Student: The target is small ribosomal subunit protein bS6m from Malacalcyonacea: MPRYELSLITRTLNNEGLADVLRRVATLVMEKGGVVRKMENLGQQELPYRMRAHNEWHTYGRYFLFDMDIGPTQLPSFEKELKLDTDLIRPRLVKERPKKKVDEVLHCWTSYKKDSS

The starting binder is a nanobody, numbered sequentially along its chain: QVQLQESGGGLVQAGGSLRLSCAASGTLSSYLELGWYRQAPGKEREFVATILLNNIIFYADSVKGRFTISRDNAKNTVYLQMNSLKPEDTAVYYCAVIRLRDPGRRYWGQGTQVTVSS

Predicted complex (target, then binder):
Amino acid sequence: MPRYELSLITRTLNNEGLADVLRRVATLVMEKGGVVRKMENLGQQELPYRMRAHNEWHTYGRYFLFDMDIGPTQLPSFEKELKLDTDLIRPRLVKERPKKKVDEVLHCWTSYKKDSS
Amino acid sequence: QVQLQESGGGLVQAGGSLRLSCAASGTLSSYLELGWYRQAPGKEREFVATILLNNIIFYADSVKGRFTISRDNAKNTVYLQMNSLKPEDTAVYYCAVIRLRDPGRRYWGQGTQVTVSS
């Protein structure tokens, strides 16, 4: 089963609301037959540009990173359901590289991700 | 079937501490969420603390800095360490879980009474 990184940006929510969003996303992965391996809270940040989502403009969002497995046939429906979630500004899914591939082309991007503290 | 048993409640003076325990019938890694809620007489049940997917932790603002949620996977037990207790913390405390297999349903323990005297 292919492995993906899912980057999520939520709108500003209190802690209970953030828990609700994370619960819904994790639940959706598992309903599609996938596995959530890891979840990271990357914190609230000013967005690199103002983003419109669900008829609102956002200048701040809270970033989360999911490390997950999901079948490729489930991706279209998974992404569609994420886009419908009104608490998510921007879901972004990136396929993780195979183990034996060298990271040369994406080295700086991968290094940035590893240093996202 | 999910069975949850809370323990560790009781009477304590303001400023004191209590540690609540919740023994779960299943392996803790089988749960999406492990949490604590409380209900004071005449009020709605309210969120206290939760652990999602192993280590993402959230606290209610009213308890942040005073309460600590934790777990012991070997004992299938979830804990709530409550410090600097106040009379307004008086409530029945409930352990709650959501299973990975059934993420639409929250399961509840029977509750344990915590009473904080002034």

Tutor: The structures and outcomes we discuss are a model's predictions, plausible but not experimentally verified.

Student: Is L52I predicted to hurt or help binding to the target?

Tutor: It is predicted to hurt. Binder Leu52, in CDR2, touches the target's Ala19, Arg23 and Met39. Isoleucine branches closer to the backbone and may fit differently, but the candidate has no reliable pose to inspect. The starting design remains our template, the best so far, on which each candidate is built.

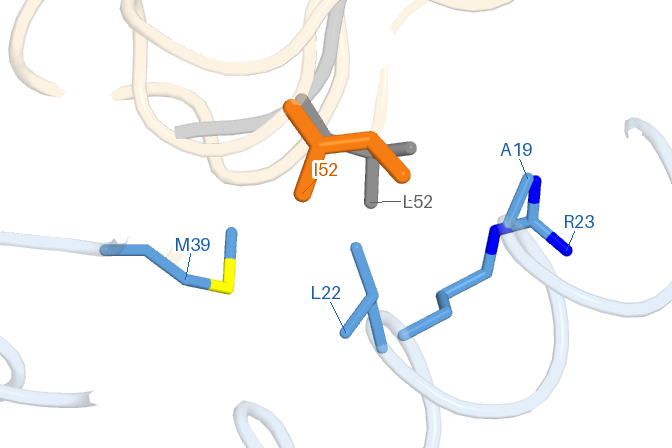
L52I, with the old side chain gray, the new one orange, and target Ala19, Leu22, Arg23 and Met39 blue. Here and below, any dashes link polar atoms that lie close in one sampled model; a bond that most other predictions lack is treated as absent in the text.

Student: What would you expect from I56M?

Tutor: Expect stronger binding, probably. In CDR2, Ile56 touches target Met39 and Glu40, while methionine also reaches Leu22, Asn41 and Phe64. Its longer, flexible chain seems suited to spanning the target's helix and strands. Binder Asn54 gains contact with target Lys38 and a hydrogen bond to Met39's backbone, although binder Leu52 loses Ala19 and Arg23. This becomes the template.

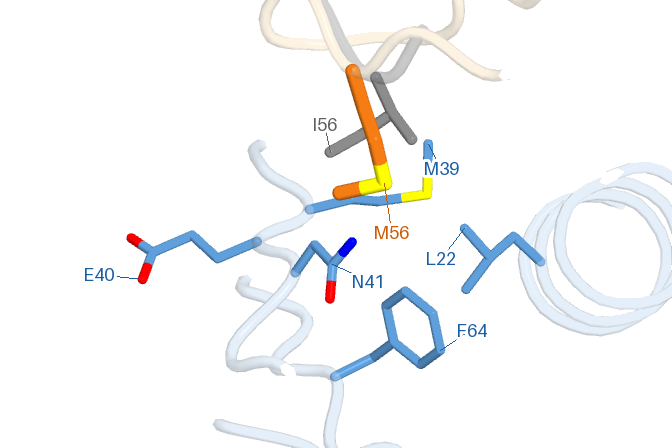
I56M beside target Leu22, Met39, Glu40, Asn41 and Phe64.

Student: Is computed binding increased, decreased or unchanged with M56Y/Y59S?

Tutor: Greatly decreased, the model predicts. In the template, Met56 lies among the target's strands and helix, and Tyr59, also in CDR2, makes a backbone hydrogen bond to target Asn15. The candidate cannot be placed confidently. A rigid ring may crowd position 56, but either mutation could be responsible.

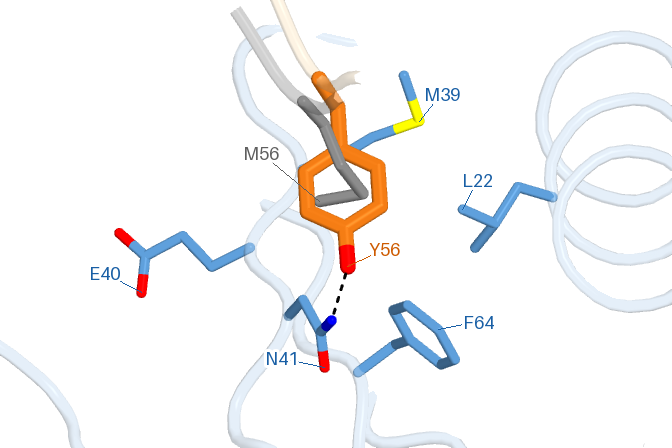
M56Y with target Leu22, Met39, Glu40, Asn41 and Phe64.

Student: With Met56 in the template, is the L52I candidate modelled as a tighter or looser binder?

Tutor: Much looser, by prediction. Here binder Leu52 touches only target Met39, yet replacing it leaves the binding mode uncertain. That contact alone does not explain so large a loss.

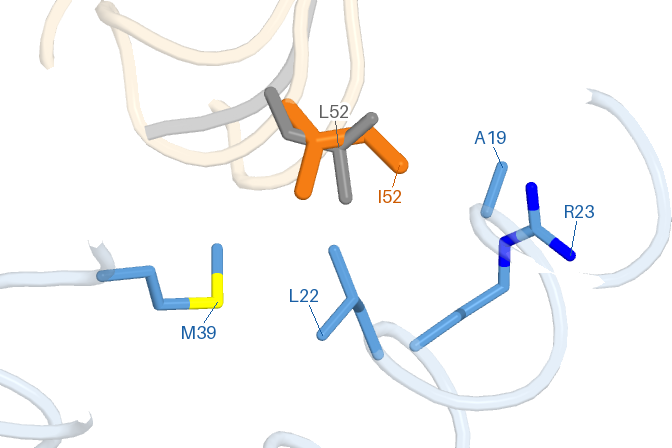
L52I laid onto the template's pose, near target Ala19, Leu22, Arg23 and Met39.

Student: Would E33D be predicted to bind less well than the template?

Tutor: Yes, far less well in the model. Glu33, in CDR1, forms a salt bridge with Arg23 on the target's helix. Aspartate keeps the charge but is shorter, which may matter in this template. With no dependable structure for the candidate, that remains a guess.

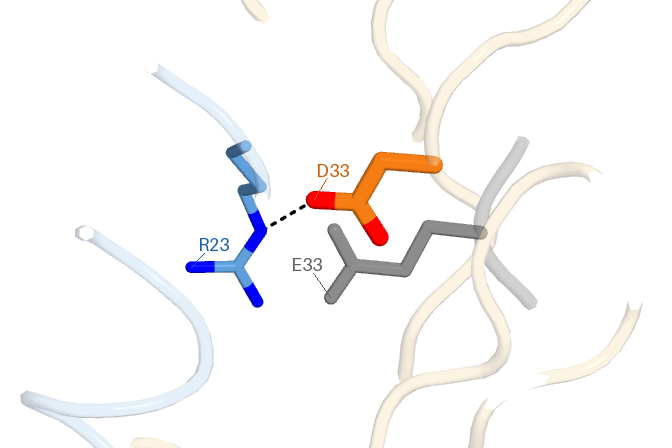
E33D opposite target Arg23.

Student: Can you tell me whether E33Y improves or worsens modelled binding?

Tutor: It sharply worsens predicted binding, and no clear pose emerges. Tyrosine puts a bulky, neutral ring where the binder offers target Arg23 a negative charge, so losing the salt bridge is a likely cause.

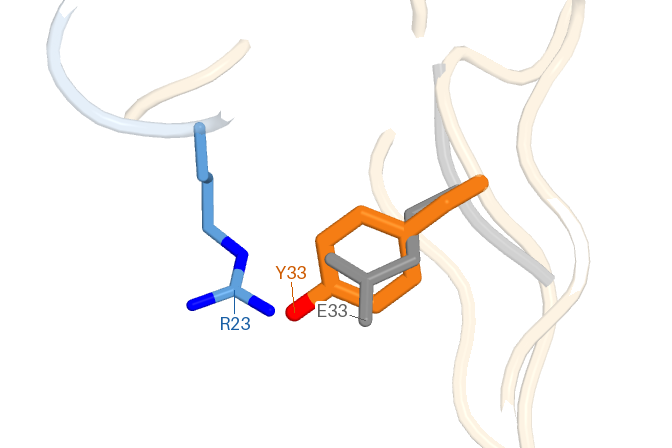
E33Y overlaid on the template's pose beside target Arg23.

Student: Does L100I help or hurt?

Tutor: Neither, as far as the prediction goes. In CDR3, both leucine and isoleucine rest against target Met30, which seems to accept either hydrophobic shape. Binder Leu52 regains contact with target Arg23 without evident benefit, and the template keeps Leu100.

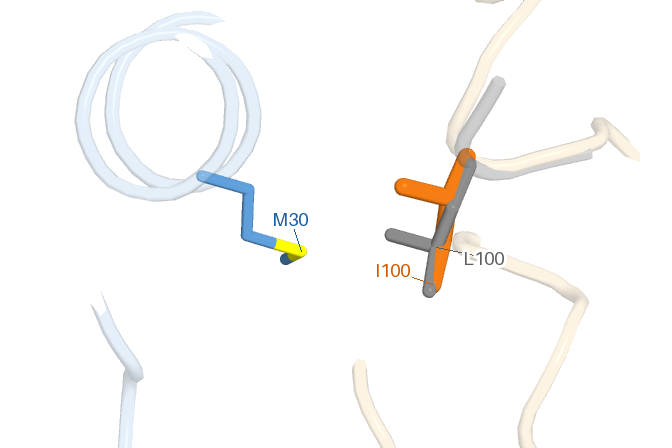
L100I at target Met30, with the template laid onto the new pose.

Student: What should I expect if F58L/L100V is applied?

Tutor: Expect roughly unchanged binding. In CDR2, Leu58 keeps the ring's contacts with target Asn15, Leu18 and Ala19 but loses Leu22 and Phe64, while binder Val100 still reaches Met30. Binder Leu32 and Leu52 pick up target Arg23, and binder Asn54 lets go of Lys38 and Met39. These shifts may cancel out. Neither mutation is kept.

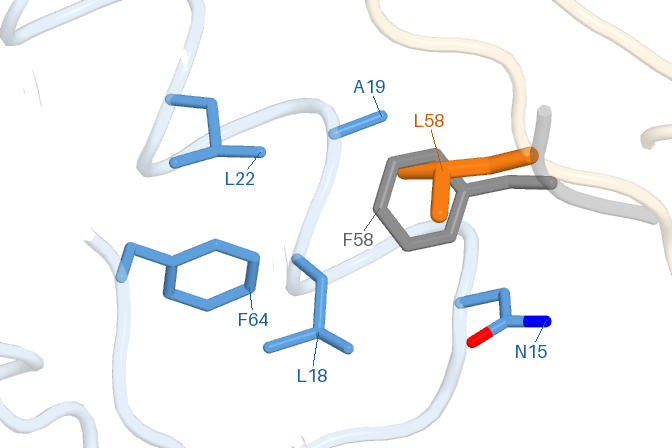
F58L among target Asn15, Leu18, Ala19, Leu22 and Phe64.

Student: How would you classify predicted binding after E33L: increased, decreased or unchanged?

Tutor: Computed binding is greatly decreased, with no trustworthy pose. Leucine is near glutamate in size but cannot form a salt bridge with target Arg23. Together with E33Y and E33D, this suggests that binder position 33 needs a well-placed negative charge.

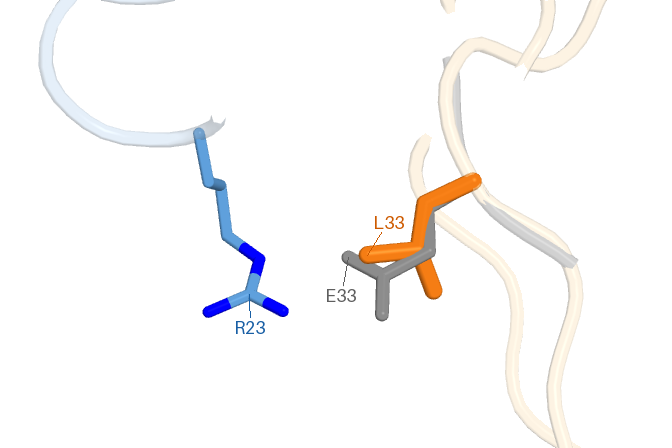
E33L superimposed on the template's pose near target Arg23.

Student: Relative to the template, is L52S/Y59L expected to be tighter or looser?

Tutor: Looser, the model suggests, and its placement is uncertain. Serine offers target Met39 less hydrophobic surface than binder Leu52 does. Leucine at 59 could in principle keep the backbone bond to target Asn15, but it removes an aromatic ring. The two effects cannot be separated here.

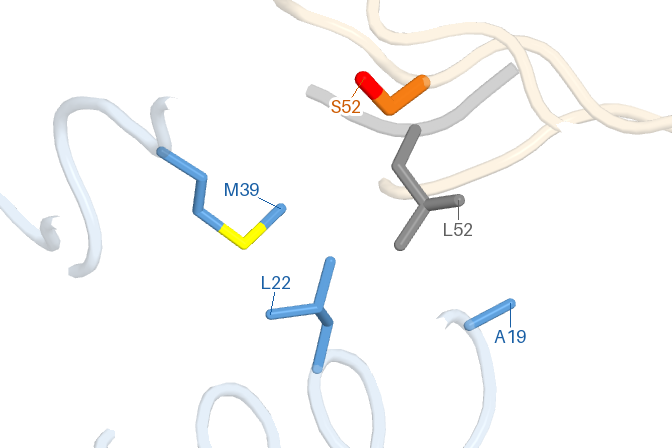
L52S set onto the template's pose, with target Ala19, Leu22 and Met39.

Student: Is N55L predicted to bind less well than the template?

Tutor: No, it is predicted to bind better. Asn55 in CDR2 has no steady target contact, whereas leucine lies along the target strand at Val36, Arg37, Lys38 and Met39. Even arginine and lysine have long carbon stems that can suit a hydrophobic neighbour. Binder Leu32 and Leu52 also gain target Arg23. These gains apparently outweigh binder Asn54 losing Lys38 and its hydrogen bond to Met39, and Leu55 joins the template.

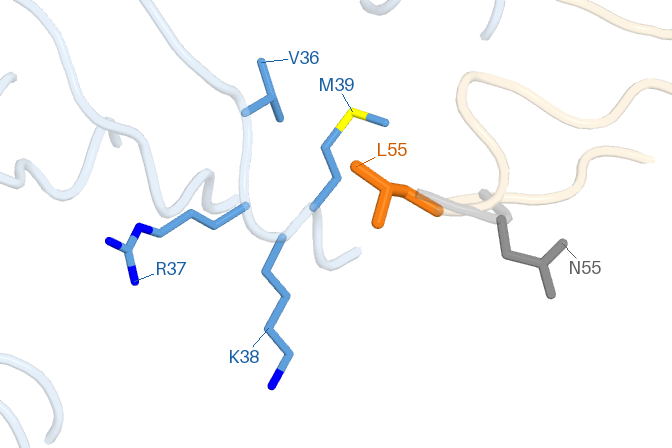
N55L along target Val36, Arg37, Lys38 and Met39, with the preceding template laid onto the new pose.

Student: Does P103Y improve or worsen computed binding?

Tutor: It worsens it greatly in the model. Pro103 in CDR3 sits against target Thr27. Tyrosine might crowd the helix or remove a backbone restraint that shapes the loop, but the candidate's structure is too uncertain to tell.

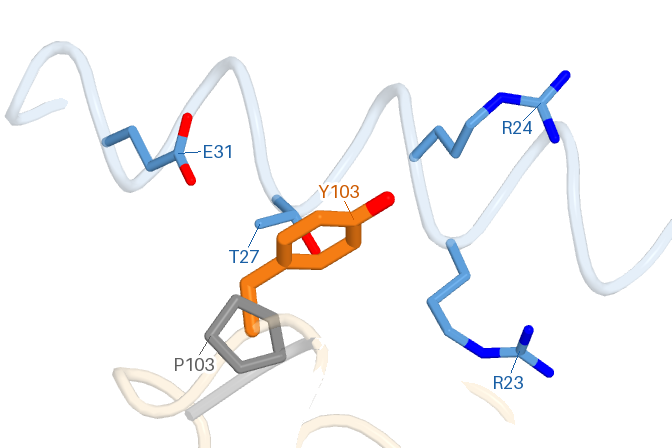
P103Y facing target Arg23, Arg24, Thr27 and Glu31.

Student: Tell me whether M56E hurts or helps.

Tutor: It is predicted to hurt badly, leaving no convincing pose. Binder Met56 touches the target's hydrophobic Leu22, Met39 and Phe64, along with Glu40 and Asn41. Glutamate would probably be costly to bury there and might be repelled by Glu40.

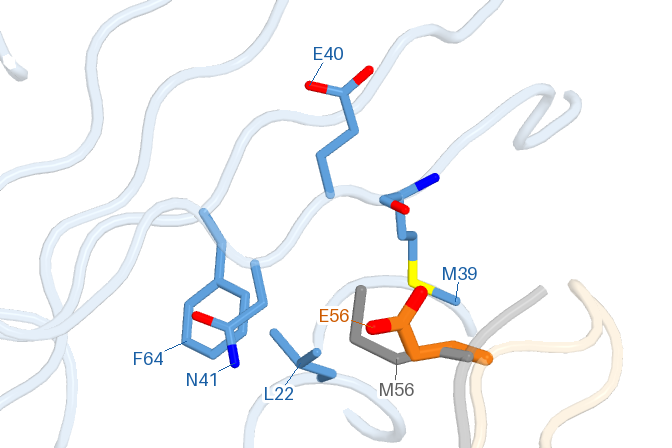
M56E laid onto the template's pose amid target Leu22, Met39, Glu40, Asn41 and Phe64.

Student: What would you expect from Y31F/E33D?

Tutor: Expect stronger binding, probably, so both mutations enter the template. Neither ring at CDR1 position 31 touches the target consistently. Asp33 keeps glutamate's packing and salt bridge with target Arg23, while binder Met56 loses target Leu22. These contacts do not explain the gain. E33D alone fares badly in the earlier template, so Phe31, Leu55 or both may change how aspartate is accommodated.

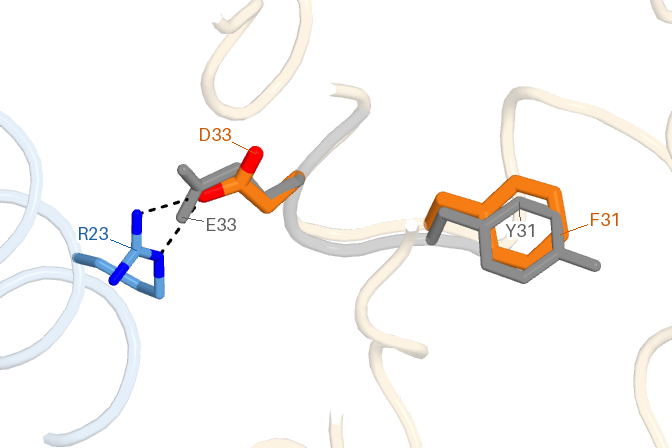
Y31F/E33D with target Arg23.

Student: Does L55N/M56I leave modelled binding increased, decreased or unchanged?

Tutor: Decreased, by prediction. Both positions return to their starting residues. Asn55 gives up leucine's contacts with target Arg37, Lys38 and Met39, and Ile56 loses target Asn41 and Phe64 while gaining Leu22. New contacts from binder Asn54 to Lys38 and binder Phe58 to Phe64 apparently fail to compensate, which agrees with the separate gains from N55L and I56M.

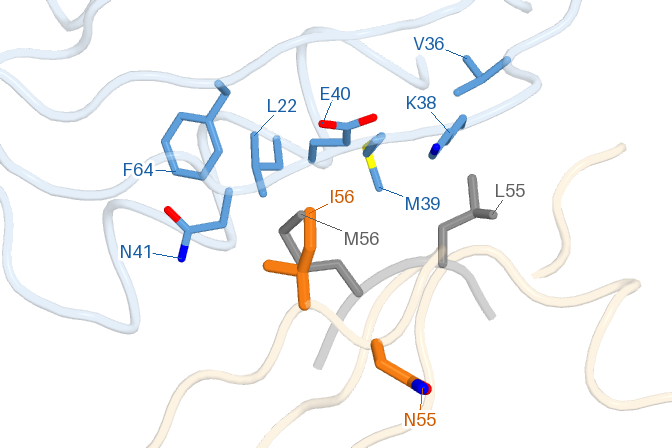
L55N/M56I near target Leu22, Val36, Lys38, Met39, Glu40, Asn41 and Phe64.

Student: Is L53P/Y59N predicted to be a tighter or looser binder than the template?

Tutor: Far looser in the model, without a settled pose. Leu53 in CDR2 covers target Val36 and Met39. Proline would offer less hydrophobic surface and could distort the loop. Asparagine at 59 might also disturb the binder's backbone bond to target Asn15, so neither mutation can be singled out.

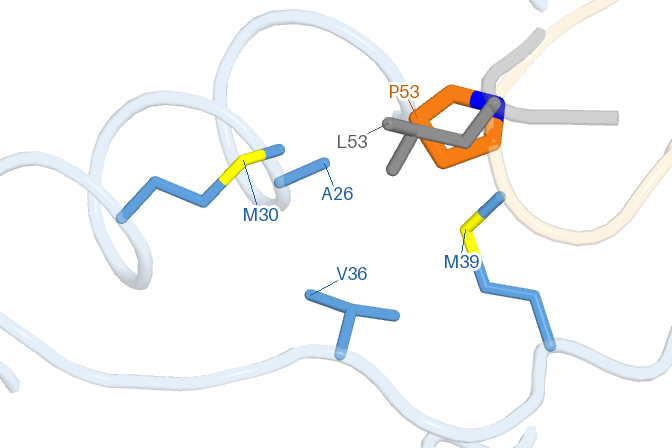
L53P beside target Ala26, Met30, Val36 and Met39.

Student: Would Y59I be predicted to bind less well?

Tutor: Yes, the model predicts a loss. The backbone hydrogen bond to target Asn15 survives, but neighbouring binder Phe58 loses its own contact with Asn15. Tyrosine may therefore help indirectly, by holding this stretch of CDR2 in position.

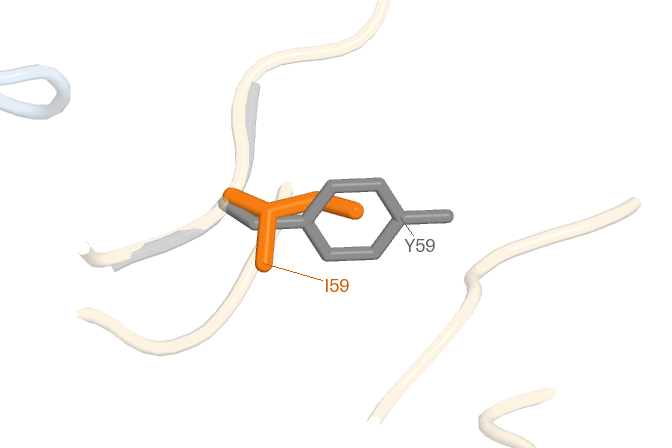
Y59I, with no target residue close enough to be drawn.

Student: In the present template, does L52I improve or worsen predicted binding?

Tutor: It improves predicted binding, and Ile52 is carried forward. Binder Leu52 touches target Leu22, Arg23 and Met39, whereas isoleucine touches Ala19 and Met39. Binder Met56 trades target Phe64 for Leu22, and binder Phe58 takes up Phe64. The same mutation loses in two earlier templates, so the intervening changes at 31, 33 and 55 may let this hydrophobic cluster repack around isoleucine.

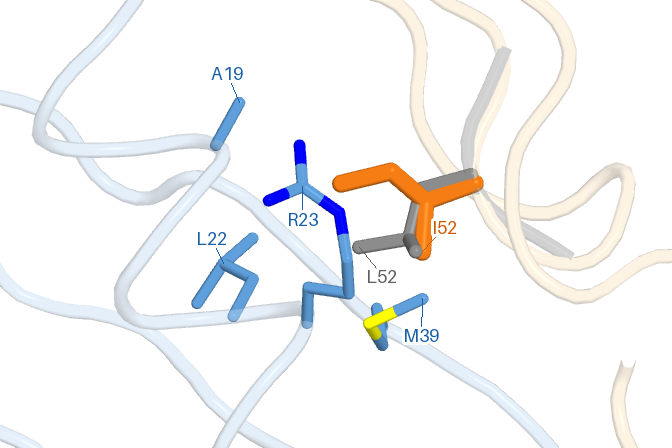
L52I among target Ala19, Leu22, Arg23 and Met39.

Student: Does I52Y hurt or help?

Tutor: It is predicted to hurt severely, and the candidate's position on the target is unclear. Binder Ile52 sits against target Ala19 and Met39, where a large ring with a polar tip probably has too little room.

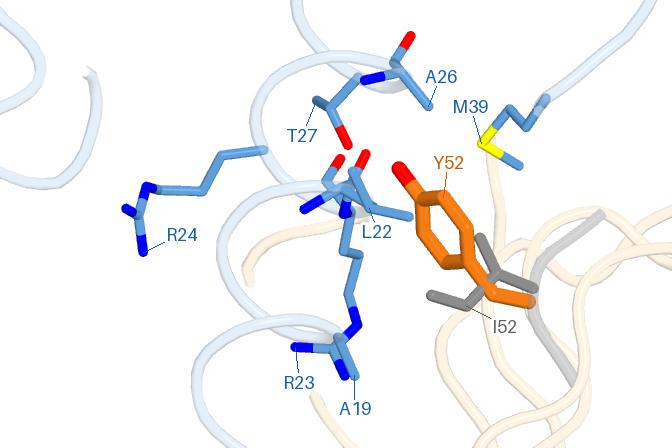
I52Y laid onto the template's pose, near target Ala19, Leu22, Arg23, Arg24, Ala26, Thr27 and Met39.

Student: Which design is best overall?

Tutor: The one carrying Y31F/E33D/L52I/N55L/I56M. It is predicted to bind far better than the start, though confidence in its modelled interface is only moderate. Its sequence is: QVQLQESGGGLVQAGGSLRLSCAASGTLSSFLDLGWYRQAPGKEREFVATIILNLMIFYADSVKGRFTISRDNAKNTVYLQMNSLKPEDTAVYYCAVIRLRDPGRRYWGQGTQVTVSS

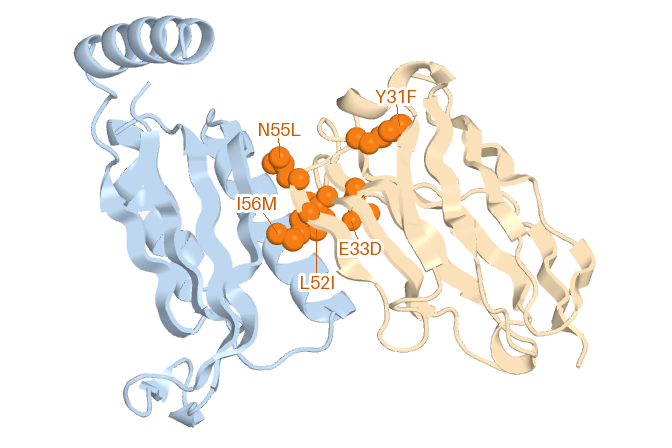
The final complex, with the target pale blue, the binder pale orange and the side chains that differ from the start as orange spheres.

Student: What does this target want from a binder?

Tutor: The predictions favor a hydrophobic CDR2 gathered around target Met39 and the adjacent helix. That means leucines at binder positions 53 and 55 along the strand, flexible methionine at 56, and leucine or isoleucine at 52, depending on the surrounding sequence. Binder Phe58 covers the helix from Asn15 to Leu22, perhaps steadied by Tyr59. Leucine seems tolerable at 58, at least alongside Val100, and position 100 accepts several aliphatic shapes against target Met30.

They also favor an acid at binder position 33 to pair with target Arg23, with aspartate succeeding only in designs that also carry Phe31 and Leu55. They argue against neutral residues at 33, tyrosine at 52, a negative charge at 56, replacing Tyr59, and exchanging Pro103 for tyrosine. Serine at 52, proline at 53 and tyrosine at 56 are suspect too, though each appears only with a second mutation.